# Mutating an antibody against a PIN domain-containing protein

The target was a PIN domain-containing protein from unclassified Gammaproteobacteria.

Target sequence: MVVLDTISLLLLDSGSKLLGLKARQLIKRAYQRDELSVSAASFLQVSLWEKEERIRYAGDLKQWRLEMLGAGILEHPADGTIFMNSLRSGPISEKLFKDIILATAMKVGATLVTVDDFVLRRKKIKSVNAKT

Starting antibody Fv, numbered sequentially along each chain: VH: QVQLRESGPGLVKPSQTLSLTCTVSGDSDTGLPSFWNWIRQRPGRGLEWIGYILLGRYPSYNPSLRSRIAISLETAKNQLSLRLSSVSAADTAIYYCARSRRDFDLGPLPSLRVFWGQGTLVTVSS VL: DIQMTQSPSSLSASVGDRVTITCRASHNIRYGLNWYQQKPGKAPKLLIYAASNLYSGVPSRFSGSGSRTDFTLTISSLQPEDFAAYYCQQGYSTPWTFGQGTRLEIK

Predicted complex (target, then binder):
Amino acid sequence: MVVLDTISLLLLDSGSKLLGLKARQLIKRAYQRDELSVSAASFLQVSLWEKEERIRYAGDLKQWRLEMLGAGILEHPADGTIFMNSLRSGPISEKLFKDIILATAMKVGATLVTVDDFVLRRKKIKSVNAKT
Amino acid sequence: QVQLRESGPGLVKPSQTLSLTCTVSGDSDTGLPSFWNWIRQRPGRGLEWIGYILLGRYPSYNPSLRSRIAISLETAKNQLSLRLSSVSAADTAIYYCARSRRDFDLGPLPSLRVFWGQGTLVTVSS
Amino acid sequence: DIQMTQSPSSLSASVGDRVTITCRASHNIRYGLNWYQQKPGKAPKLLIYAASNLYSGVPSRFSGSGSRTDFTLTISSLQPEDFAAYYCQQGYSTPWTFGQGTRLEIK
């Protein structure tokens, strides 16, 4: 099982060259096994970023989500256990989403694909650098 | 570099099924999400989107043609296919395949990249 | 379905002229509009995406503007290679739809 963080999801979906070869190979294998997934919180995070004009998307975000799920990417719900395990004091639009996504990956025993250096340096967390 | 080439019969009889393939070469990223499109252009007319398939699993079709279309992608062969059933003279057109990607504007880096085939003429006539 | 209406359907102009082509969507598509150029016997080429972004390799004399339902393609100073057909296309939601096209001809 592989969980993408929100930035890694967008790098994959846009076909960005910033998504490194090692990460692409891991993602390809996970997808072929029906083990590629995201947290539901990532779709909320993208919607918030778009509302705040931190990113732009020329299409319909609701249709985007349905297309990704229809193509076989799994969505993990964010439930009360995840919320309680991810409690933070920071702004909702930043640290909370990262913590929810991390808690999702840990709950399901998945490897997290991320660009976040803080997460990548933590030995307790199974993670792969999306840029490698 | 990515190259797309359509192939299939130049002539199809009415009521038969039109079958086209699009072969992709030079693409090292076939496992990444892309829209694999069919677009056509009838004589003296503009462009008409037929449909696409995303990752070989999520087809989306133009409602005007949906009952007659099947689009598939065989990723192992990098081969996109179109089947259009029950053709008539109105289906005479140049058929294009095209590949595009979703473009989230994440700042200074990404630009949308779109690749088109050269097109293939299909004539429907007895 | 979102219908796209282009105006004019044909246009005659001289080299050096400033040309505008308009496109109207039947529904709000925010900025989900693309512009294509097509020369005879060739596949379409993307010029502008997301209403105003210049596609890689496209000359800066091409520009796009507009949002929601009303969009404009502008060529600031026509060159001989610009005489072609032009299409708008909404990429906001499927089914993706094209305008009927504008034929730009030499006067």

Every structure and effect below came from a model's prediction of the interface, not from measurement.

## 1. Heavy-chain R102Y / light-chain Y92G

With R102Y/Y92G, computed binding fell far below that of the starting antibody, which remained the template. Heavy-chain R102, in CDR-H3, had formed salt bridges with target D13 and E67, hydrogen-bonded to Y57 and rested against W64. Light-chain Y92, in CDR-L3, had covered target G59 and D60.

The mutant could not be placed reliably on the target. Tyrosine may have fitted poorly between the two acidic residues, although either mutation could have contributed.

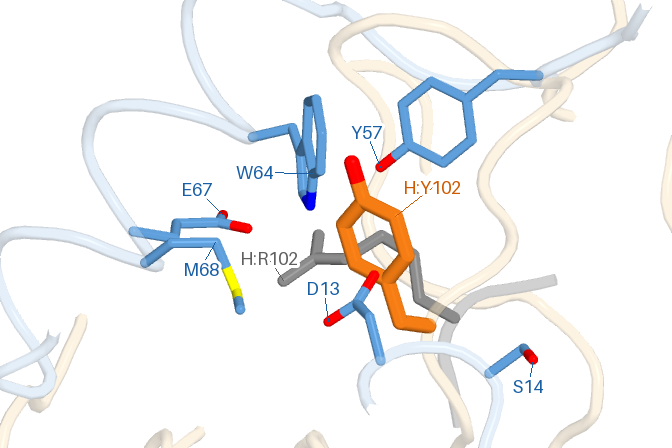
Heavy-chain R102Y laid onto the template's pose, with the old side chain gray, the new one orange and target residues, including D13, Y57, W64 and E67, blue. Each close-up shows one of several predicted models, with close polar atoms joined by dashes; the text counts only contacts that most of the models share.

## 2. Heavy-chain R57W / light-chain Y31Q

R57W/Y31Q was predicted to bind more weakly and was dropped. Heavy-chain R57, in CDR-H2, had made a hydrogen bond to target Y31 and a salt bridge with D34. Light-chain Y31, in CDR-L1, had lain along target R56–A58, bonding to the Y57 backbone. No dependable complex emerged, so the lost charge and the lost light-chain ring both remained possible causes.

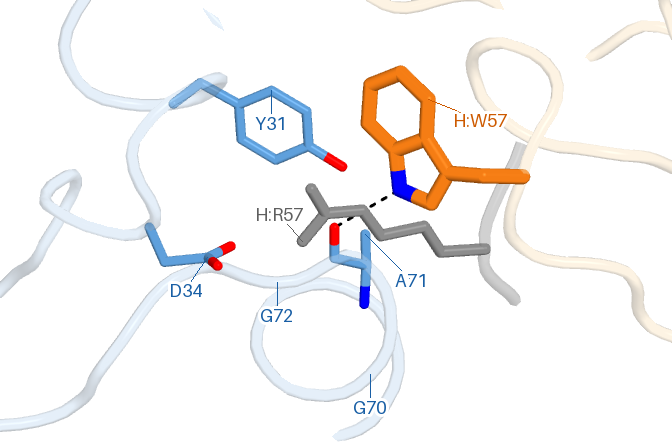
Heavy-chain R57W beside target Y31, D34 and A71.

## 3. Heavy-chain D29Q/F104V / light-chain Y92K

D29Q/F104V/Y92K was predicted to be very harmful, and the template stood. Heavy-chain D29, in CDR-H1, had only grazed target R24, whereas heavy-chain F104 had sat in a hydrophobic pocket of target L10, I55, Y57, L61 and W64. The mutant's placement was uncertain. Valine plausibly left the pocket underfilled, but the light-chain Y92 ring was lost at the same time.

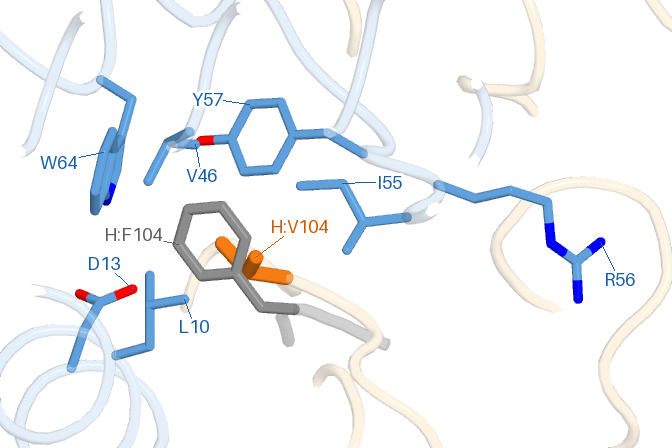
Heavy-chain F104V among target L10, I55, Y57 and W64.

## 4. Heavy-chain R57L/F104M/D105Q

Computed binding went down sharply for R57L/F104M/D105Q, which was discarded without a trustworthy structure. Leucine could not reproduce the polar bonds of heavy-chain R57, and flexible methionine may have replaced the pocket's aromatic ring poorly. Heavy-chain D105 had bonded to target R56 backbone to backbone, which glutamine could in principle still do.

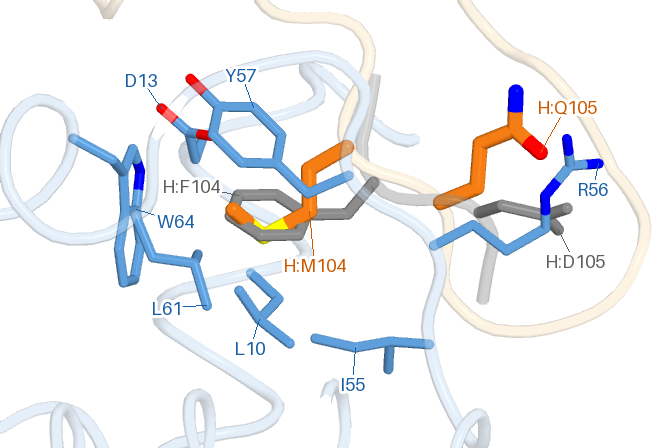
Heavy-chain F104M/D105Q with target L10, I55, R56, Y57 and W64.

## 5. Heavy-chain D29P/R57T

D29P/R57T was predicted to be harmless, but offered no gain and was not adopted. Heavy-chain P29 made no consistent target contact. Heavy-chain T57 gave up the salt bridge with target D34, yet hydrogen-bonded to target Y31 and the A71 backbone. The bridge therefore seemed dispensable when a small polar residue supplied other bonds.

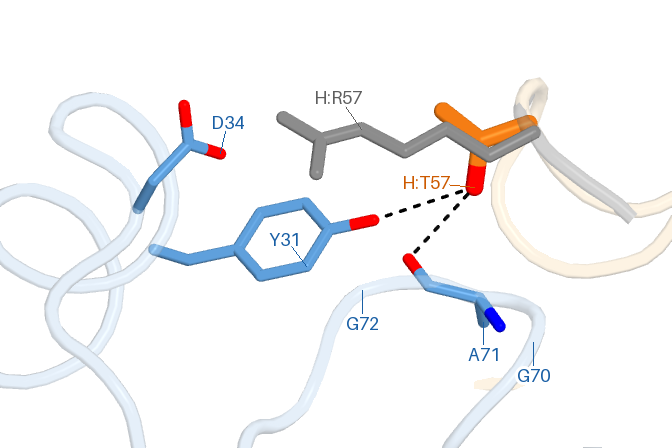
Heavy-chain R57T near target Y31, D34 and A71.

## 6. Heavy-chain R102K / light-chain Y92V

R102K/Y92V was predicted to bind far more weakly and was set aside. Its position on the target was unresolved. Lysine kept the positive charge but lacked arginine's flat, branched tip, which had reached both target D13 and E67. Charge alone may have been insufficient, though the light-chain valine could also have fitted badly against target G59 and D60.

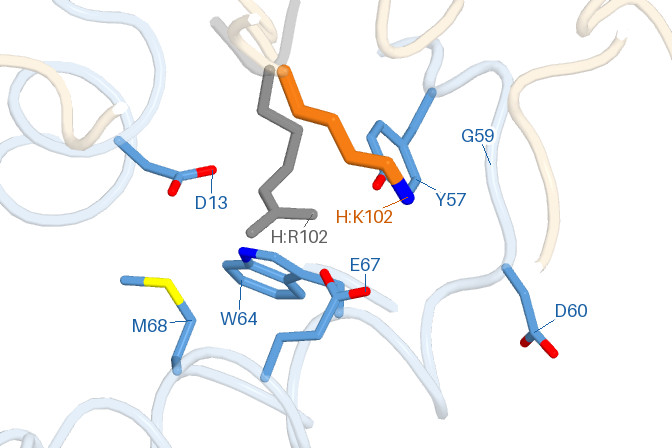
Heavy-chain R102K laid onto the template's pose, with target D13, Y57, W64 and E67.

## 7. Light-chain G91H/Y92N

G91H/Y92N left computed binding about level, so the template stayed. Light-chain H91 only brushed target A58, while N92 traded the tyrosine's contacts with target G59 and D60 for a hydrogen bond to the A58 backbone. Light-chain T94 lost its bonds to target Q63, and heavy-chain D105 gained a salt bridge with target R56.

The tyrosine thus appeared replaceable, shifting suspicion in mutants 1, 3 and 6 toward the heavy chain.

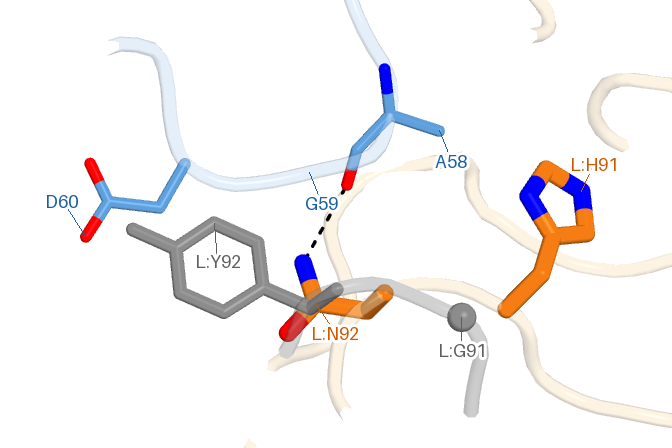
Light-chain G91H/Y92N beside target A58, G59 and D60.

## 8. Heavy-chain L54P / light-chain I29L

L54P/I29L was predicted to be harmful and was not kept. Heavy-chain L54 had leaned on target E67 and A71 in a helix, while light-chain I29 had scarcely reached target A58. Proline may have removed that packing or bent CDR-H2, but there was no reliable structure to check.

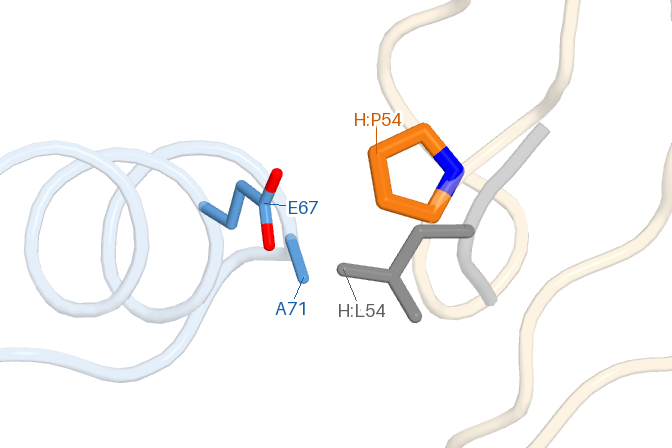
Heavy-chain L54P with target E67 and A71.

## 9. Heavy-chain R102Y / light-chain R30V

R102Y/R30V sent computed binding steeply down, leaving the template unchanged. The mutations removed heavy-chain salt bridges to target D13 and E67 and a light-chain bridge to target E50, and no convincing complex was found. A second large drop with R102Y pointed to that mutation without isolating it.

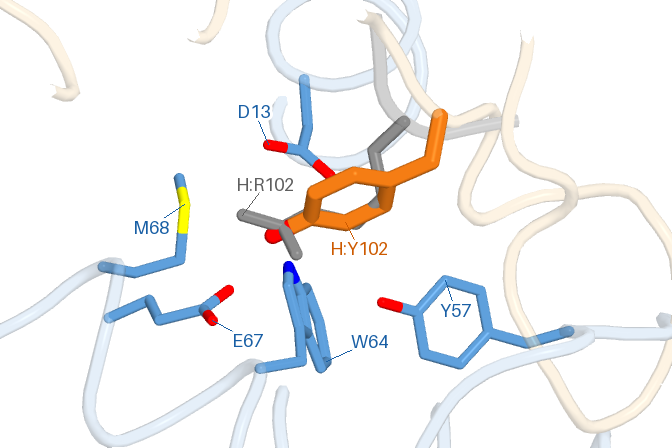
Heavy-chain R102Y overlaid on the template's pose, near target D13, Y57, W64 and E67.

## 10. Heavy-chain L55S/F104W/L109F

L55S/F104W/L109F was predicted to bind more tightly and became the template. Heavy-chain W104 kept phenylalanine's pocket contacts, reached target S14 and V46, and hydrogen-bonded to D13. Tryptophan's larger ring and NH group seemed well matched to a greasy pocket with an acidic rim.

Heavy-chain S55 gained a hydrogen bond to target Y31, and heavy-chain F109 still touched target L18, so the credit could not go to tryptophan alone. The gain came despite lost light-chain backbone bonds to target D60 and Q63.

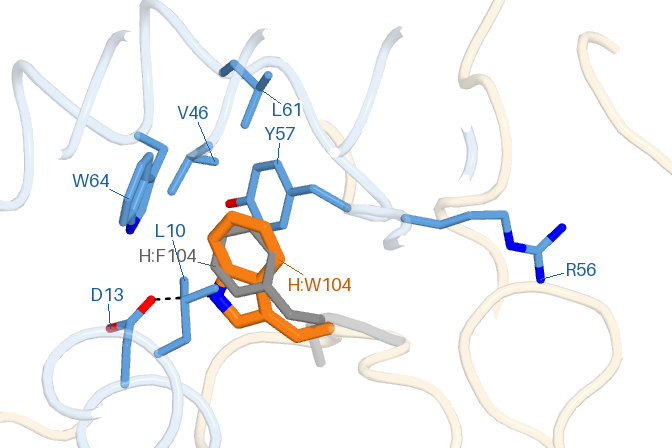
Heavy-chain F104W among target L10, D13, V46, Y57, L61 and W64.

## 11. Heavy-chain D105V/L106V

Computed binding went up with D105V/L106V, and both mutations were carried forward. Heavy-chain V105 lost aspartate's salt bridge with target R56 but kept the backbone bond and packing. Heavy-chain V106 left target L10, stayed against I55 and added its own backbone bond to R56. Valine favors an extended backbone, which may have helped CDR-H3 lie along this target loop.

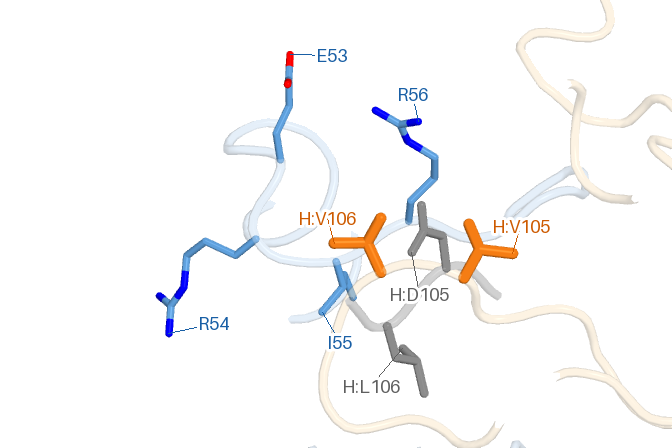
Heavy-chain D105V/L106V beside target E53–R56, with the old antibody laid onto the new pose.

## 12. Heavy-chain R102H/D103V

R102H/D103V was predicted to be helpful and gave the new template. Heavy-chain H102 replaced the salt bridges to target D13 and E67 with hydrogen bonds and still lay against Y57 and W64. This suggested that reaching both acids mattered more than carrying a charge.

Heavy-chain V103 kept the backbone bond and packing with target A58, where a nonpolar side chain may also have helped. Nearby, heavy-chain F35 met target E67 and light-chain G32 bonded to the target A58 backbone, although heavy-chain V106 lost its bond to target R56.

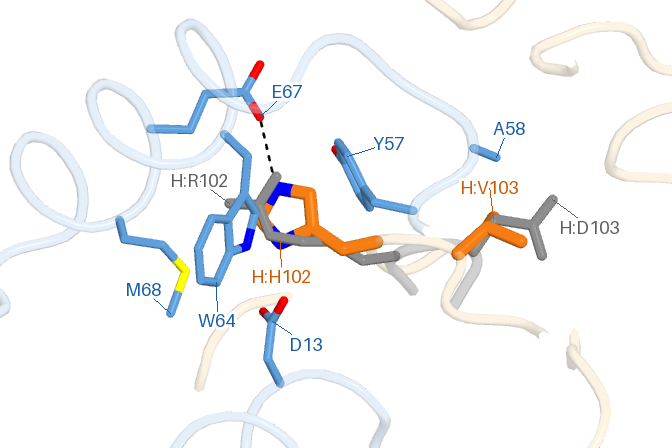
Heavy-chain R102H/D103V with target D13, Y57, A58, W64 and E67.

## 13. Heavy-chain F35S / light-chain G32D

F35S/G32D lowered computed binding and was rejected. Light-chain D32 preserved the backbone bond to target A58 and added packing there. Heavy-chain S35, however, no longer reached target E67, which also lost its contacts with heavy-chain Y52 and Y58. The phenylalanine may have supported this aromatic cluster, though a cost from the new aspartate could not be excluded.

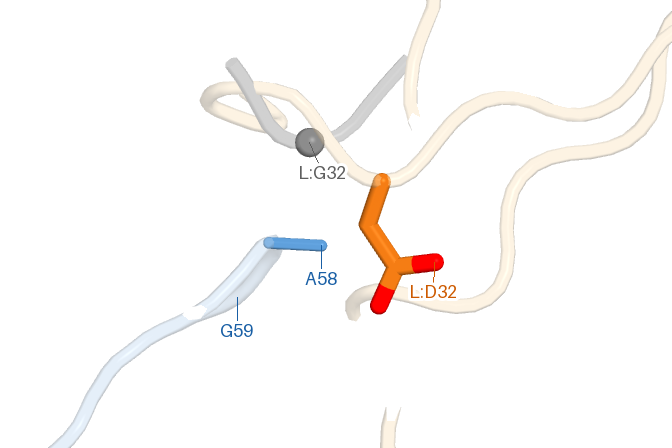
Light-chain G32D next to target A58 and G59.

## 14. Heavy-chain S55P/H102V/V105P

S55P/H102V/V105P was predicted to bind much more weakly and was not retained. With no credible structure, the reasons could only be inferred. Valine could not make histidine's hydrogen bonds to target D13 and E67, and proline, lacking a backbone NH, may have disrupted pairing with target R56. Heavy-chain S55 had only skimmed target Y31 and A71, but proline there could have reshaped CDR-H2.

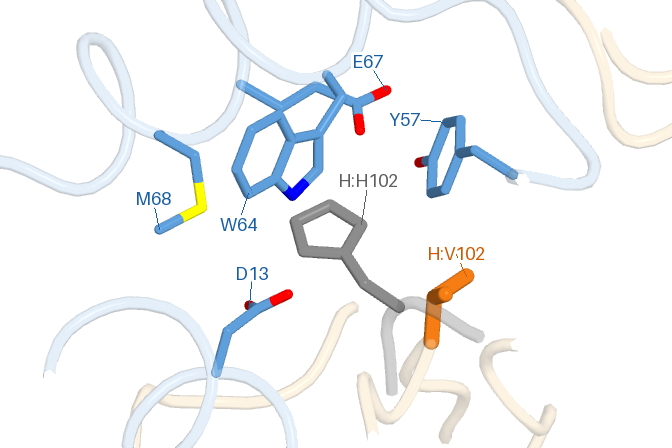
Heavy-chain H102V amid target D13, Y57, W64 and E67.

## The final design and what the target favored

Mutant 12 was the best overall, with predicted binding far above the start. It carried heavy-chain L55S/R102H/D103V/F104W/D105V/L106V/L109F and an unchanged light chain.

Final sequence: VH: QVQLRESGPGLVKPSQTLSLTCTVSGDSDTGLPSFWNWIRQRPGRGLEWIGYILSGRYPSYNPSLRSRIAISLETAKNQLSLRLSSVSAADTAIYYCARSRHVWVVGPFPSLRVFWGQGTLVTVSS VL: DIQMTQSPSSLSASVGDRVTITCRASHNIRYGLNWYQQKPGKAPKLLIYAASNLYSGVPSRFSGSGSRTDFTLTISSLQPEDFAAYYCQQGYSTPWTFGQGTRLEIK

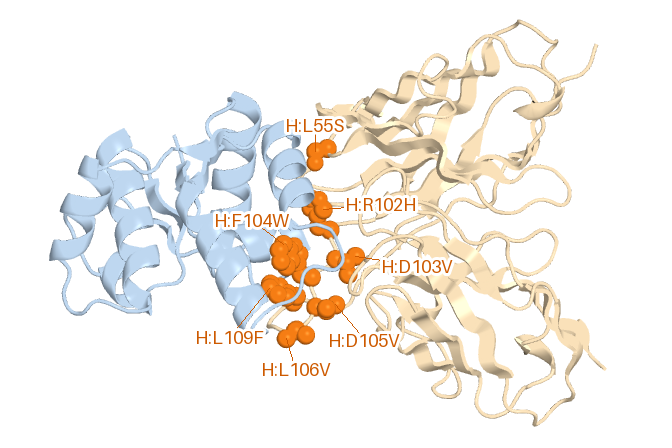
The final complex, with the target pale blue, the antibody pale orange and side chains that differ from the start as orange spheres.

The predictions favored an interface built around CDR-H3. Heavy-chain 104 suited a large aromatic, with tryptophan filling the hydrophobic pocket and bonding to target D13. Heavy-chain 102 suited histidine or arginine, each able to reach both target D13 and E67. Valines at heavy-chain 103, 105 and 106 followed target I55–A58 through packing and backbone bonds.

Around this core, the predictions favored keeping heavy-chain F35, Y52, L54 and Y58 against target E67, and light-chain Y31 and G32 beside the target R56–A58 loop. Heavy-chain 29 and 57 and light-chain 91 and 92 tolerated some change.

They disfavored mutants with valine or methionine at heavy-chain 104, tyrosine, lysine or valine at 102, or proline at 54, 55 or 105. Because every mutant combined mutations, each single-position preference remained an inference.